# Fitting a nanobody to a bacterial cupin

The nanobody in this series covers a patch of strands and loops on a bacterial cupin type-2 domain-containing protein. The surface offers hydrophobic side chains to pack against and a stretch of backbone available for hydrogen bonding. All structures and binding effects described here come from calculation, not experiment.

Target sequence: MSILSIESSFIQIRDYIEYPSLGILSKVLLKDCNCQYTLFCLAEGTKISEHTANRNAIINVLEGEGLLILEEKKITLIQGIFAVIPSNAPHSLHAHTNLSFLLTLSANS

Starting nanobody: EVQLVESGGGLVQPGGSLRLSCAASGFLFFLFAMSWVRQAPGKGLEWIGEISFFGGTKYNPSLKSLVTISRDNSKNTLYLQMNSLRAEDTATYYCTAKQVYEIPGRKPLVYWGQGTTVTVSS

Co-folded model of the target and the binder:
Amino acid sequence: MSILSIESSFIQIRDYIEYPSLGILSKVLLKDCNCQYTLFCLAEGTKISEHTANRNAIINVLEGEGLLILEEKKITLIQGIFAVIPSNAPHSLHAHTNLSFLLTLSANS
Amino acid sequence: EVQLVESGGGLVQPGGSLRLSCAASGFLFFLFAMSWVRQAPGKGLEWIGEISFFGGTKYNPSLKSLVTISRDNSKNTLYLQMNSLRAEDTATYYCTAKQVYEIPGRKPLVYWGQGTTVTVSS
């Protein structure tokens, strides 16, 4: 169940940032037939193993620091990073501090 | 209580198709990579493939053309579609779940189902 429905609305995303003591907390902000918008909050030290998605993904870093390895490129994650992960591109992620980002999954055209 | 329950096994003729299901409960299915593994009588475990929590798949190259793995996160269910079945595909098929993230000082959680038996025979 998402926090928002498709209608004219808004939230302050920072009000939803919440870090677990260990691991990952996620909140689906909005989901429709084409896209899903999910807030991810990773506790310091958490690593997401290398994987792929079957949709294009965009990471918008909201706060904290981490490392994204995308197709063997190292991308330092800090506030304001906008990273594009194409469908089927291998990637992994490591939270160096408590790290939060908005994840957008979109259908291919 | 964590459970992975496979179903859909049984007897099928060579050349036939079969769809296996694995129902998951007791854990956050979304945060686990799901896999299928099989064991033929008297043989070791053979990895079939894996589907990541966002739907990316990897397959055993020798089986890639014969199988399709999918998942439905709204139903906490993993699927294995098998086509063009042969006698050598006779095996017990297991569903596995592995936590997609690592925490310092802790190993990722791994769960196994009890298996469902597929027999390919004329």

The target's backbone between Lys47 and Asn54 pairs with the nanobody's CDR2 and CDR3 loops. CDR2 also rests against target residues including Phe40, His51 and Leu103, while CDR3 covers Leu22 to Ile24 and the region around Thr46. CDR1 touches target Phe40. Each mutant is built on and compared with the current lead, the best design so far, and every mutation is in the nanobody.

1. What does Gly55→Leu/Gly56→Arg do to CDR2? Gly55 only grazes target Asn54, while Gly56 makes a backbone hydrogen bond with target Thr52. Result: predicted affinity is much lower. The calculation finds no reliable binding pose. Glycine allows tight turns in cramped spaces, so larger residues may distort this loop, though neither mutation is tested alone.

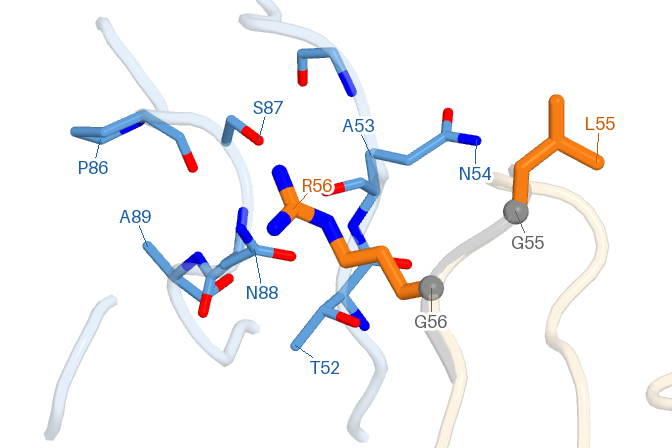
Gly55→Leu/Gly56→Arg overlaid on the current lead's pose, with old residues in gray, new side chains in orange and target residues, including Thr52 and Asn54, in blue. Dashes in these pictures mark polar contacts in a single prediction; the description keeps to bonds found in a majority of the models.

2. How does Tyr101→Arg fare in CDR3? The tyrosine lies against target Gly23, Ile24, Thr46 and Ile48. Result: the calculation strongly disfavors it. The mutant cannot be placed with confidence, and a flexible, charged chain is probably a poor substitute for a flat ring on this largely nonpolar patch.

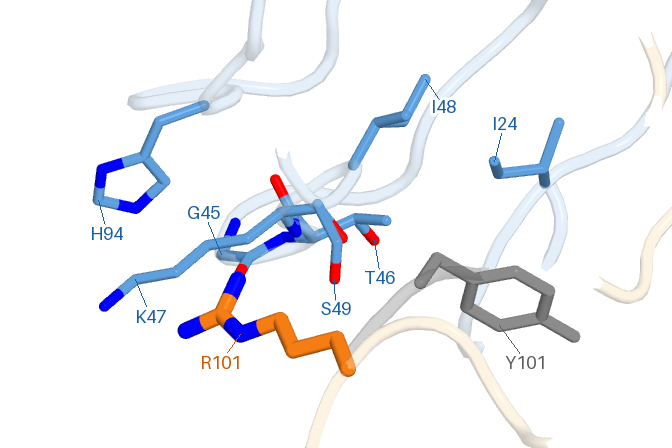
Tyr101→Arg overlaid on the current lead's pose, near target Ile24, Thr46 and Ile48.

3. What happens with Ile103→Gln? This CDR3 isoleucine contacts Leu22 and Gly23 in a target loop. Result: predicted affinity decreases. No dependable pose emerges, so a loss of hydrophobic contact is only a possible explanation.

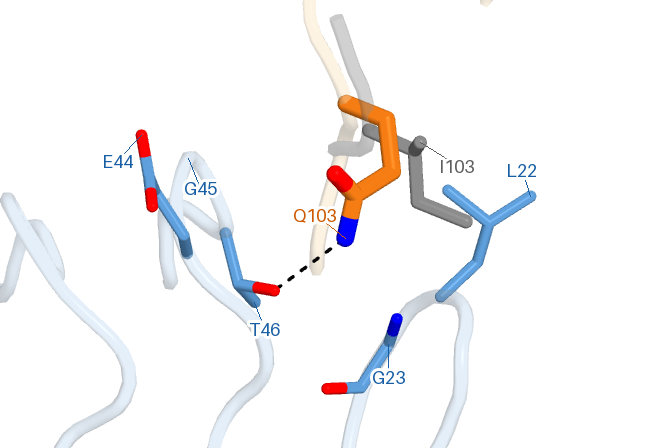
Ile103→Gln beside target Leu22 and Gly23.

4. How does Val100→Trp affect CDR3? The valine hydrogen-bonds to target Ser49 through its backbone. Result: the mutation is expected to reduce affinity. Its binding geometry is uncertain, but the bulky indole may make it harder for the two backbones to meet.

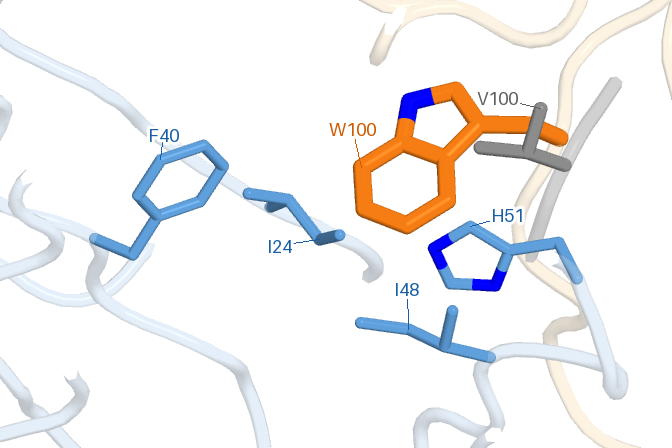
Val100→Trp with target Ile24, Phe40, Ile48 and His51.

5. What follows from Pro104→Tyr? This CDR3 proline sits against target Gly45. Result: predicted affinity is lower. The new contacts cannot be assigned reliably. Proline restricts backbone motion, so replacing it may loosen the loop as well as alter a close fit.

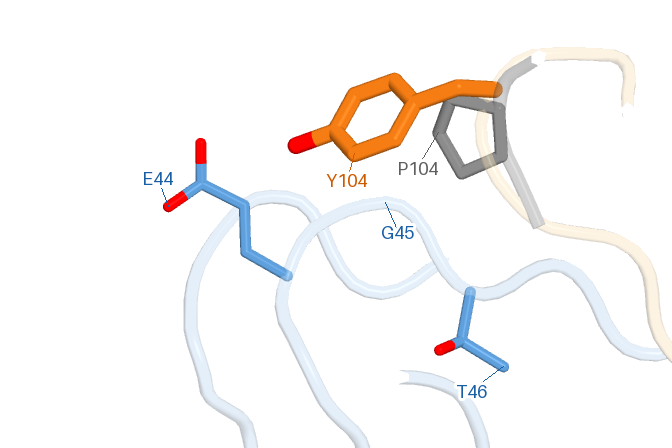
Pro104→Tyr near target Glu44, Gly45 and Thr46.

6. What about Phe30→Tyr/Gly55→Pro? Phe30 in CDR1 touches target Phe40, and Gly55 in CDR2 brushes target Asn54. Result: predicted affinity decreases sharply. There is no trustworthy pose to inspect. Forcing proline into a glycine position seems more disruptive than adding a hydroxyl to a ring, but this pair does not separate the effects.

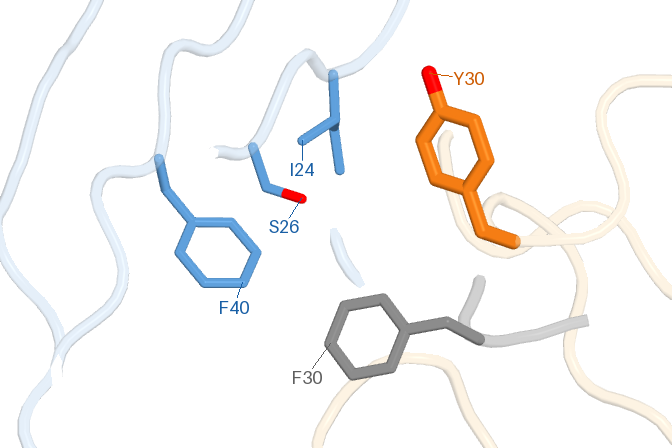
Phe30→Tyr with target Ile24, Ser26 and Phe40.

7. How does the interface respond to Phe54→Pro/Tyr101→Phe? Phe54 in CDR2 contacts target Phe40, Ala53, Leu103 and Leu105 and pairs its backbone with target Asn54. Tyr101 covers the patch around target Ile24 and Ile48. Result: the pair is heavily disfavored by the calculation. Its pose is unresolved. Proline has little reach and no backbone NH to donate, which makes it the likelier cause on chemical grounds.

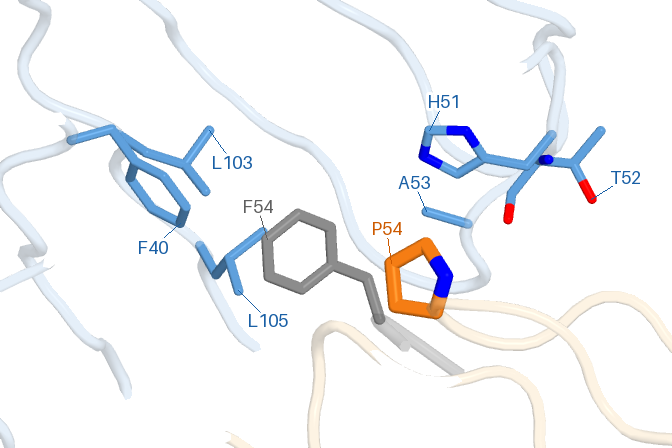
Phe54→Pro among target Phe40, Ala53, Leu103 and Leu105.

8. What does Pro104→Gln change? It puts a flexible, polar side chain where proline meets target Gly45. Result: this mutation is expected to reduce affinity. The model settles on no clear pose. With tyrosine and glutamine both falling short, proline's compact shape or rigidity probably matters here.

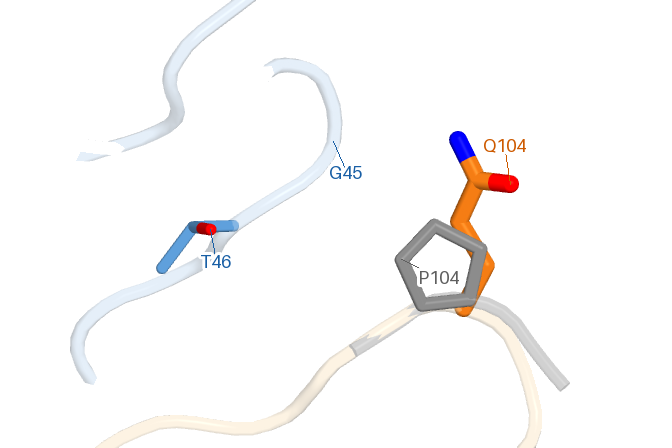
Pro104→Gln beside target Gly45 and Thr46.

9. Where does Gly56→Val/Tyr101→Gln leave the design? Gly56 pairs with the backbone of target Thr52, and Tyr101 spans target Gly23, Ile24, Thr46 and Ile48. Result: predicted affinity is far lower. No convincing complex is found. A branched residue could strain CDR2, and glutamine lacks the ring's broad packing face; either or both may be responsible.

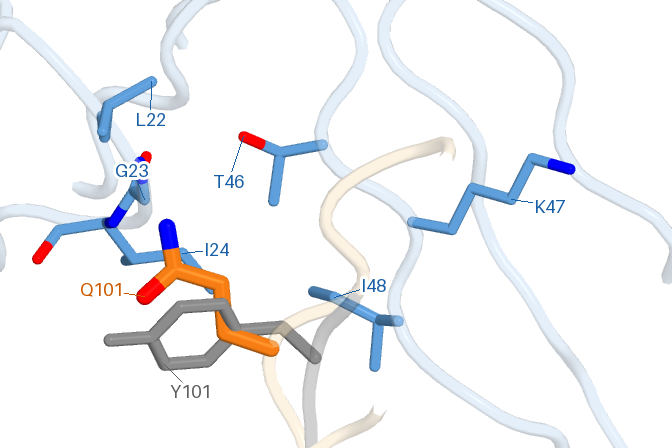
Tyr101→Gln overlaid on the current lead's pose, with target Gly23, Ile24, Thr46 and Ile48.

10. What is the effect of Phe54→Leu? The phenyl ring lies among target Phe40, Ala53, Leu103 and Leu105. Result: predicted affinity is much higher, and this mutant becomes the current lead. Leucine keeps target Ala53, Leu103 and the backbone bond with Asn54, gives up Phe40 and Leu105, and picks up His51. Elsewhere, nanobody Leu31 now meets target Ile24, while Val100 loses part of its hydrogen bonding to target Ser49. A smaller hydrophobic side chain may let the whole nanobody sit more comfortably.

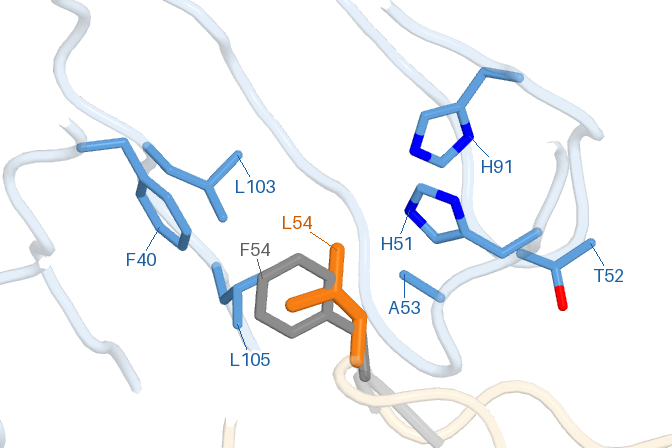
Phe54→Leu with target Phe40, His51, Ala53, Leu103 and Leu105.

11. How does Val100→Ser compare? In the current lead, the valine's backbone pairs with that of target Ser49. Result: predicted affinity increases, and the mutation is carried forward. Serine preserves the pairing and regains the hydrogen bond from its backbone to target Ser49 that mutant 10 lost. Taken with the tryptophan result, this suggests that a small side chain helps the backbone line up.

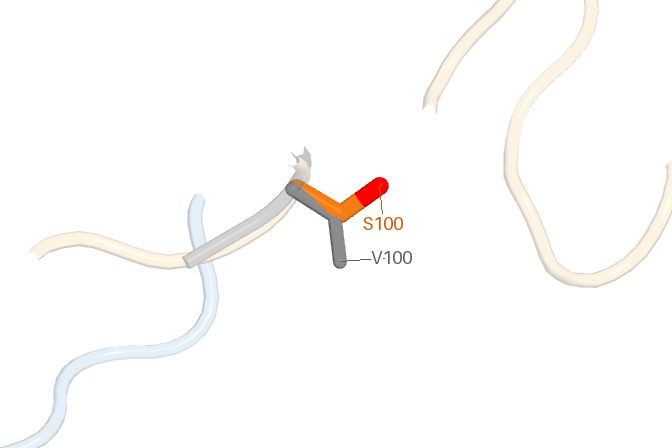
Val100→Ser, with no target residue close enough to be drawn.

12. What comes of Leu31→Asn/Glu102→Trp? Leu31 in CDR1 leans on target Ile24, and Glu102 in CDR3 pairs with the backbone of target Lys47. Result: the calculation disfavors the combination. Tryptophan keeps the backbone bond and adds packing against Lys47, but Asn31 scarcely reaches Ile24. Nanobody Ile103 and Pro104 also lose contact with target Gly23 and Gly45, respectively. These losses plausibly outweigh the gain, though each mutation's share is unknown.

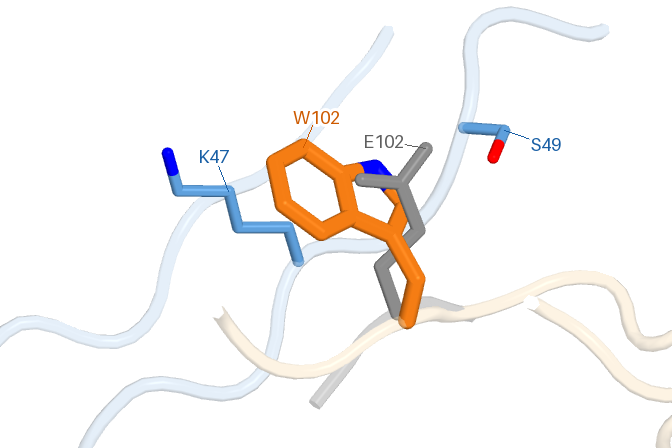
Glu102→Trp beside target Lys47 and Ser49.

13. What does Phe30→His/Ile103→Thr do? Phe30 now only skims target Ser26, while Ile103 rests on target Leu22 and Gly23. Result: the pair is expected to enhance affinity, and both mutations join the current lead. His30 hydrogen-bonds to Ser26, and Thr103 keeps Leu22 but releases Gly23. Nanobody Arg106 also settles against target Leu22, while Gly55 loses a backbone hydrogen bond to target Asn54. The new polar partner for Ser26 and the rearranged packing could each help, but neither mutation can be credited alone.

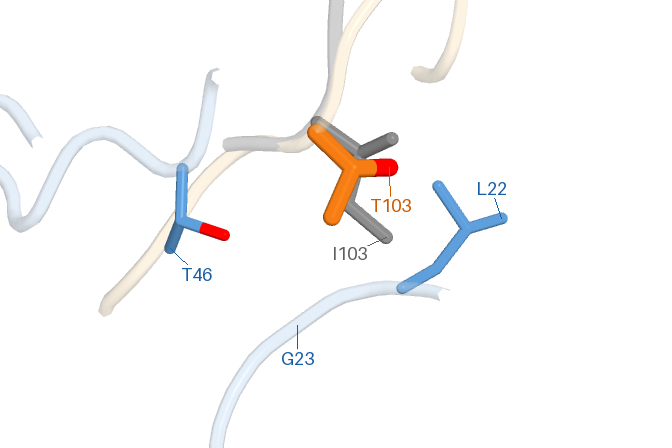
Ile103→Thr near target Leu22, Gly23 and Thr46.

14. How does Ser52→Asn play out in CDR2? The serine hydrogen-bonds to the backbone of target Thr52. Result: predicted affinity decreases steeply. Asparagine retains that bond, and Gly55 regains its bond to target Asn54. However, Leu54 leaves target Leu103, and backbone pairing is lost between Gly56 and target Thr52 and between Ser100 and target Ser49. The longer side chain appears to keep its own contact by displacing the loops around it.

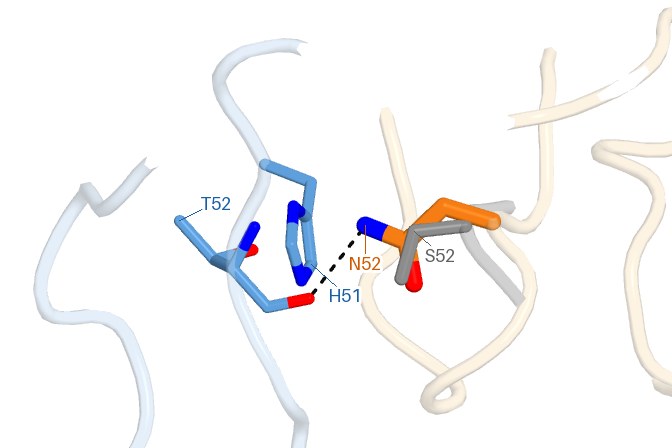
Ser52→Asn with target His51 and Thr52.

15. What happens with Gly56→Pro/Glu102→Pro? The original residues pair with the backbones of target Thr52 and Lys47, respectively. Result: these mutations are expected to reduce affinity greatly. The nanobody's placement becomes uncertain. Proline removes the backbone NH and limits the chain's angles, which could upset the pairing at either site.

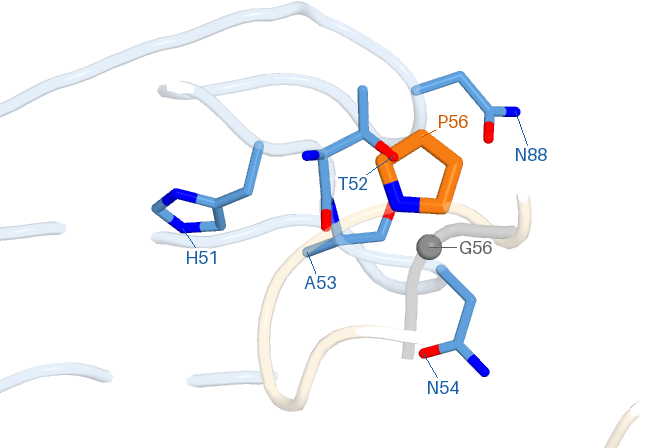
Gly56→Pro overlaid on the current lead's pose, near target Thr52, Ala53 and Asn54.

16. What does Tyr101→Phe do on its own? It removes the hydroxyl from the ring covering target Gly23, Ile24, Thr46 and Ile48. Result: predicted affinity is essentially unchanged, and the current lead keeps tyrosine. Phenylalanine touches the same residues, suggesting that the ring does the work. That also points toward Phe54→Pro as the problem in mutant 7, although the surrounding sequence differs.

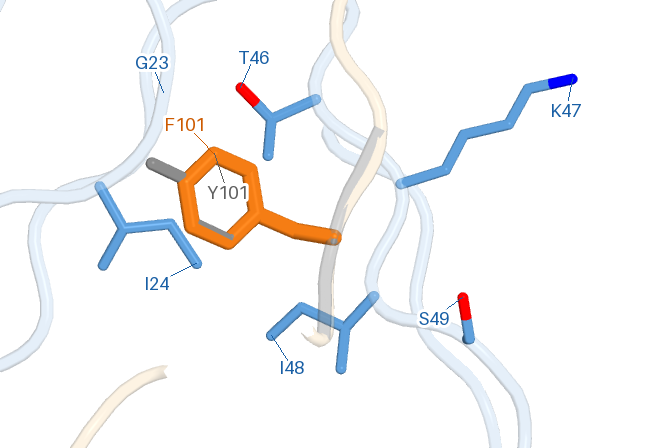
Tyr101→Phe with target Gly23, Ile24, Thr46 and Ile48.

17. How does His30→Tyr fare in CDR1? The histidine hydrogen-bonds to target Ser26. Result: the calculation favors the two about equally, so histidine stays. Tyrosine also bonds to Ser26, and either polar ring seems able to fill the role.

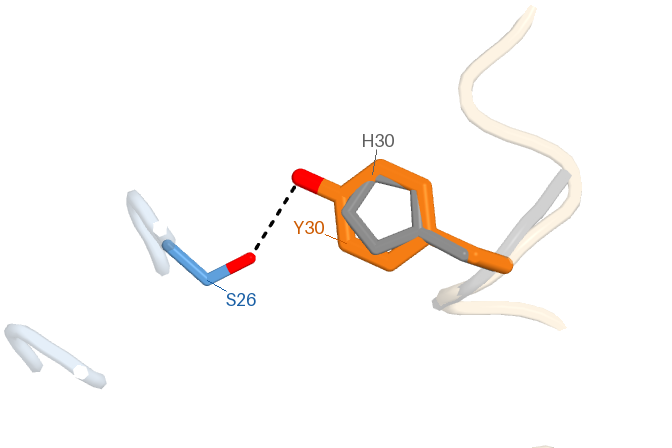
His30→Tyr beside target Ser26.

The best design overall is mutant 13, which carries Phe30→His/Phe54→Leu/Val100→Ser/Ile103→Thr relative to the starting nanobody. Its predicted affinity is much higher than the start's, and its interface is modelled with confidence.

Final nanobody: EVQLVESGGGLVQPGGSLRLSCAASGFLFHLFAMSWVRQAPGKGLEWIGEISFLGGTKYNPSLKSLVTISRDNSKNTLYLQMNSLRAEDTATYYCTAKQSYETPGRKPLVYWGQGTTVTVSS

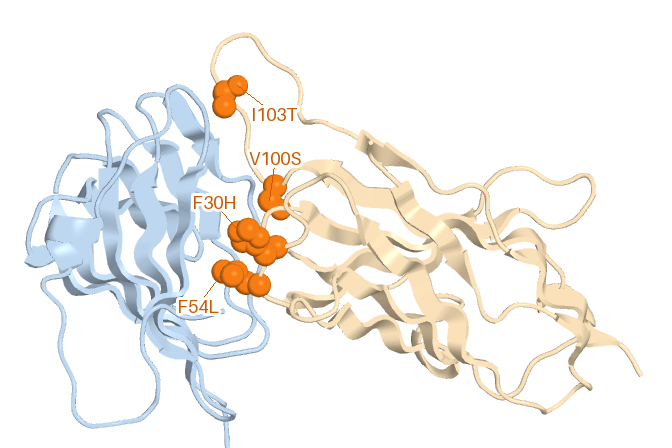
The final complex, with the target in pale blue, the nanobody in pale orange and the side chains that differ from the start as orange spheres.

What does this target want from a binder? The predictions favor backbone pairing from nanobody positions 54, 56, 100 and 102 to target Asn54, Thr52, Ser49 and Lys47, respectively. Modest side chains seem to support that arrangement: serine at 52 and 100, leucine in preference to phenylalanine at 54, and probably glycine at 55 and 56, although those glycines are only replaced in double mutants.

Around that backbone, the predictions favor an aromatic ring at nanobody position 101, either tyrosine or phenylalanine, over target Ile24 and Ile48, and proline at 104 against target Gly45. The best design also offers target Ser26 a hydrogen-bonding ring at position 30, rests Leu31 on target Ile24, and meets target Leu22 with Thr103 and Arg106. Nanobody Phe53 covers target Phe40, Ile48 and His51, but is never varied.

The calculations argue against arginine at 101, extra bulk at 52 or 100, and, more tentatively, proline wherever the backbones pair. They also suggest judging each mutation across the whole interface, because a residue can keep or add a contact of its own while others slip away.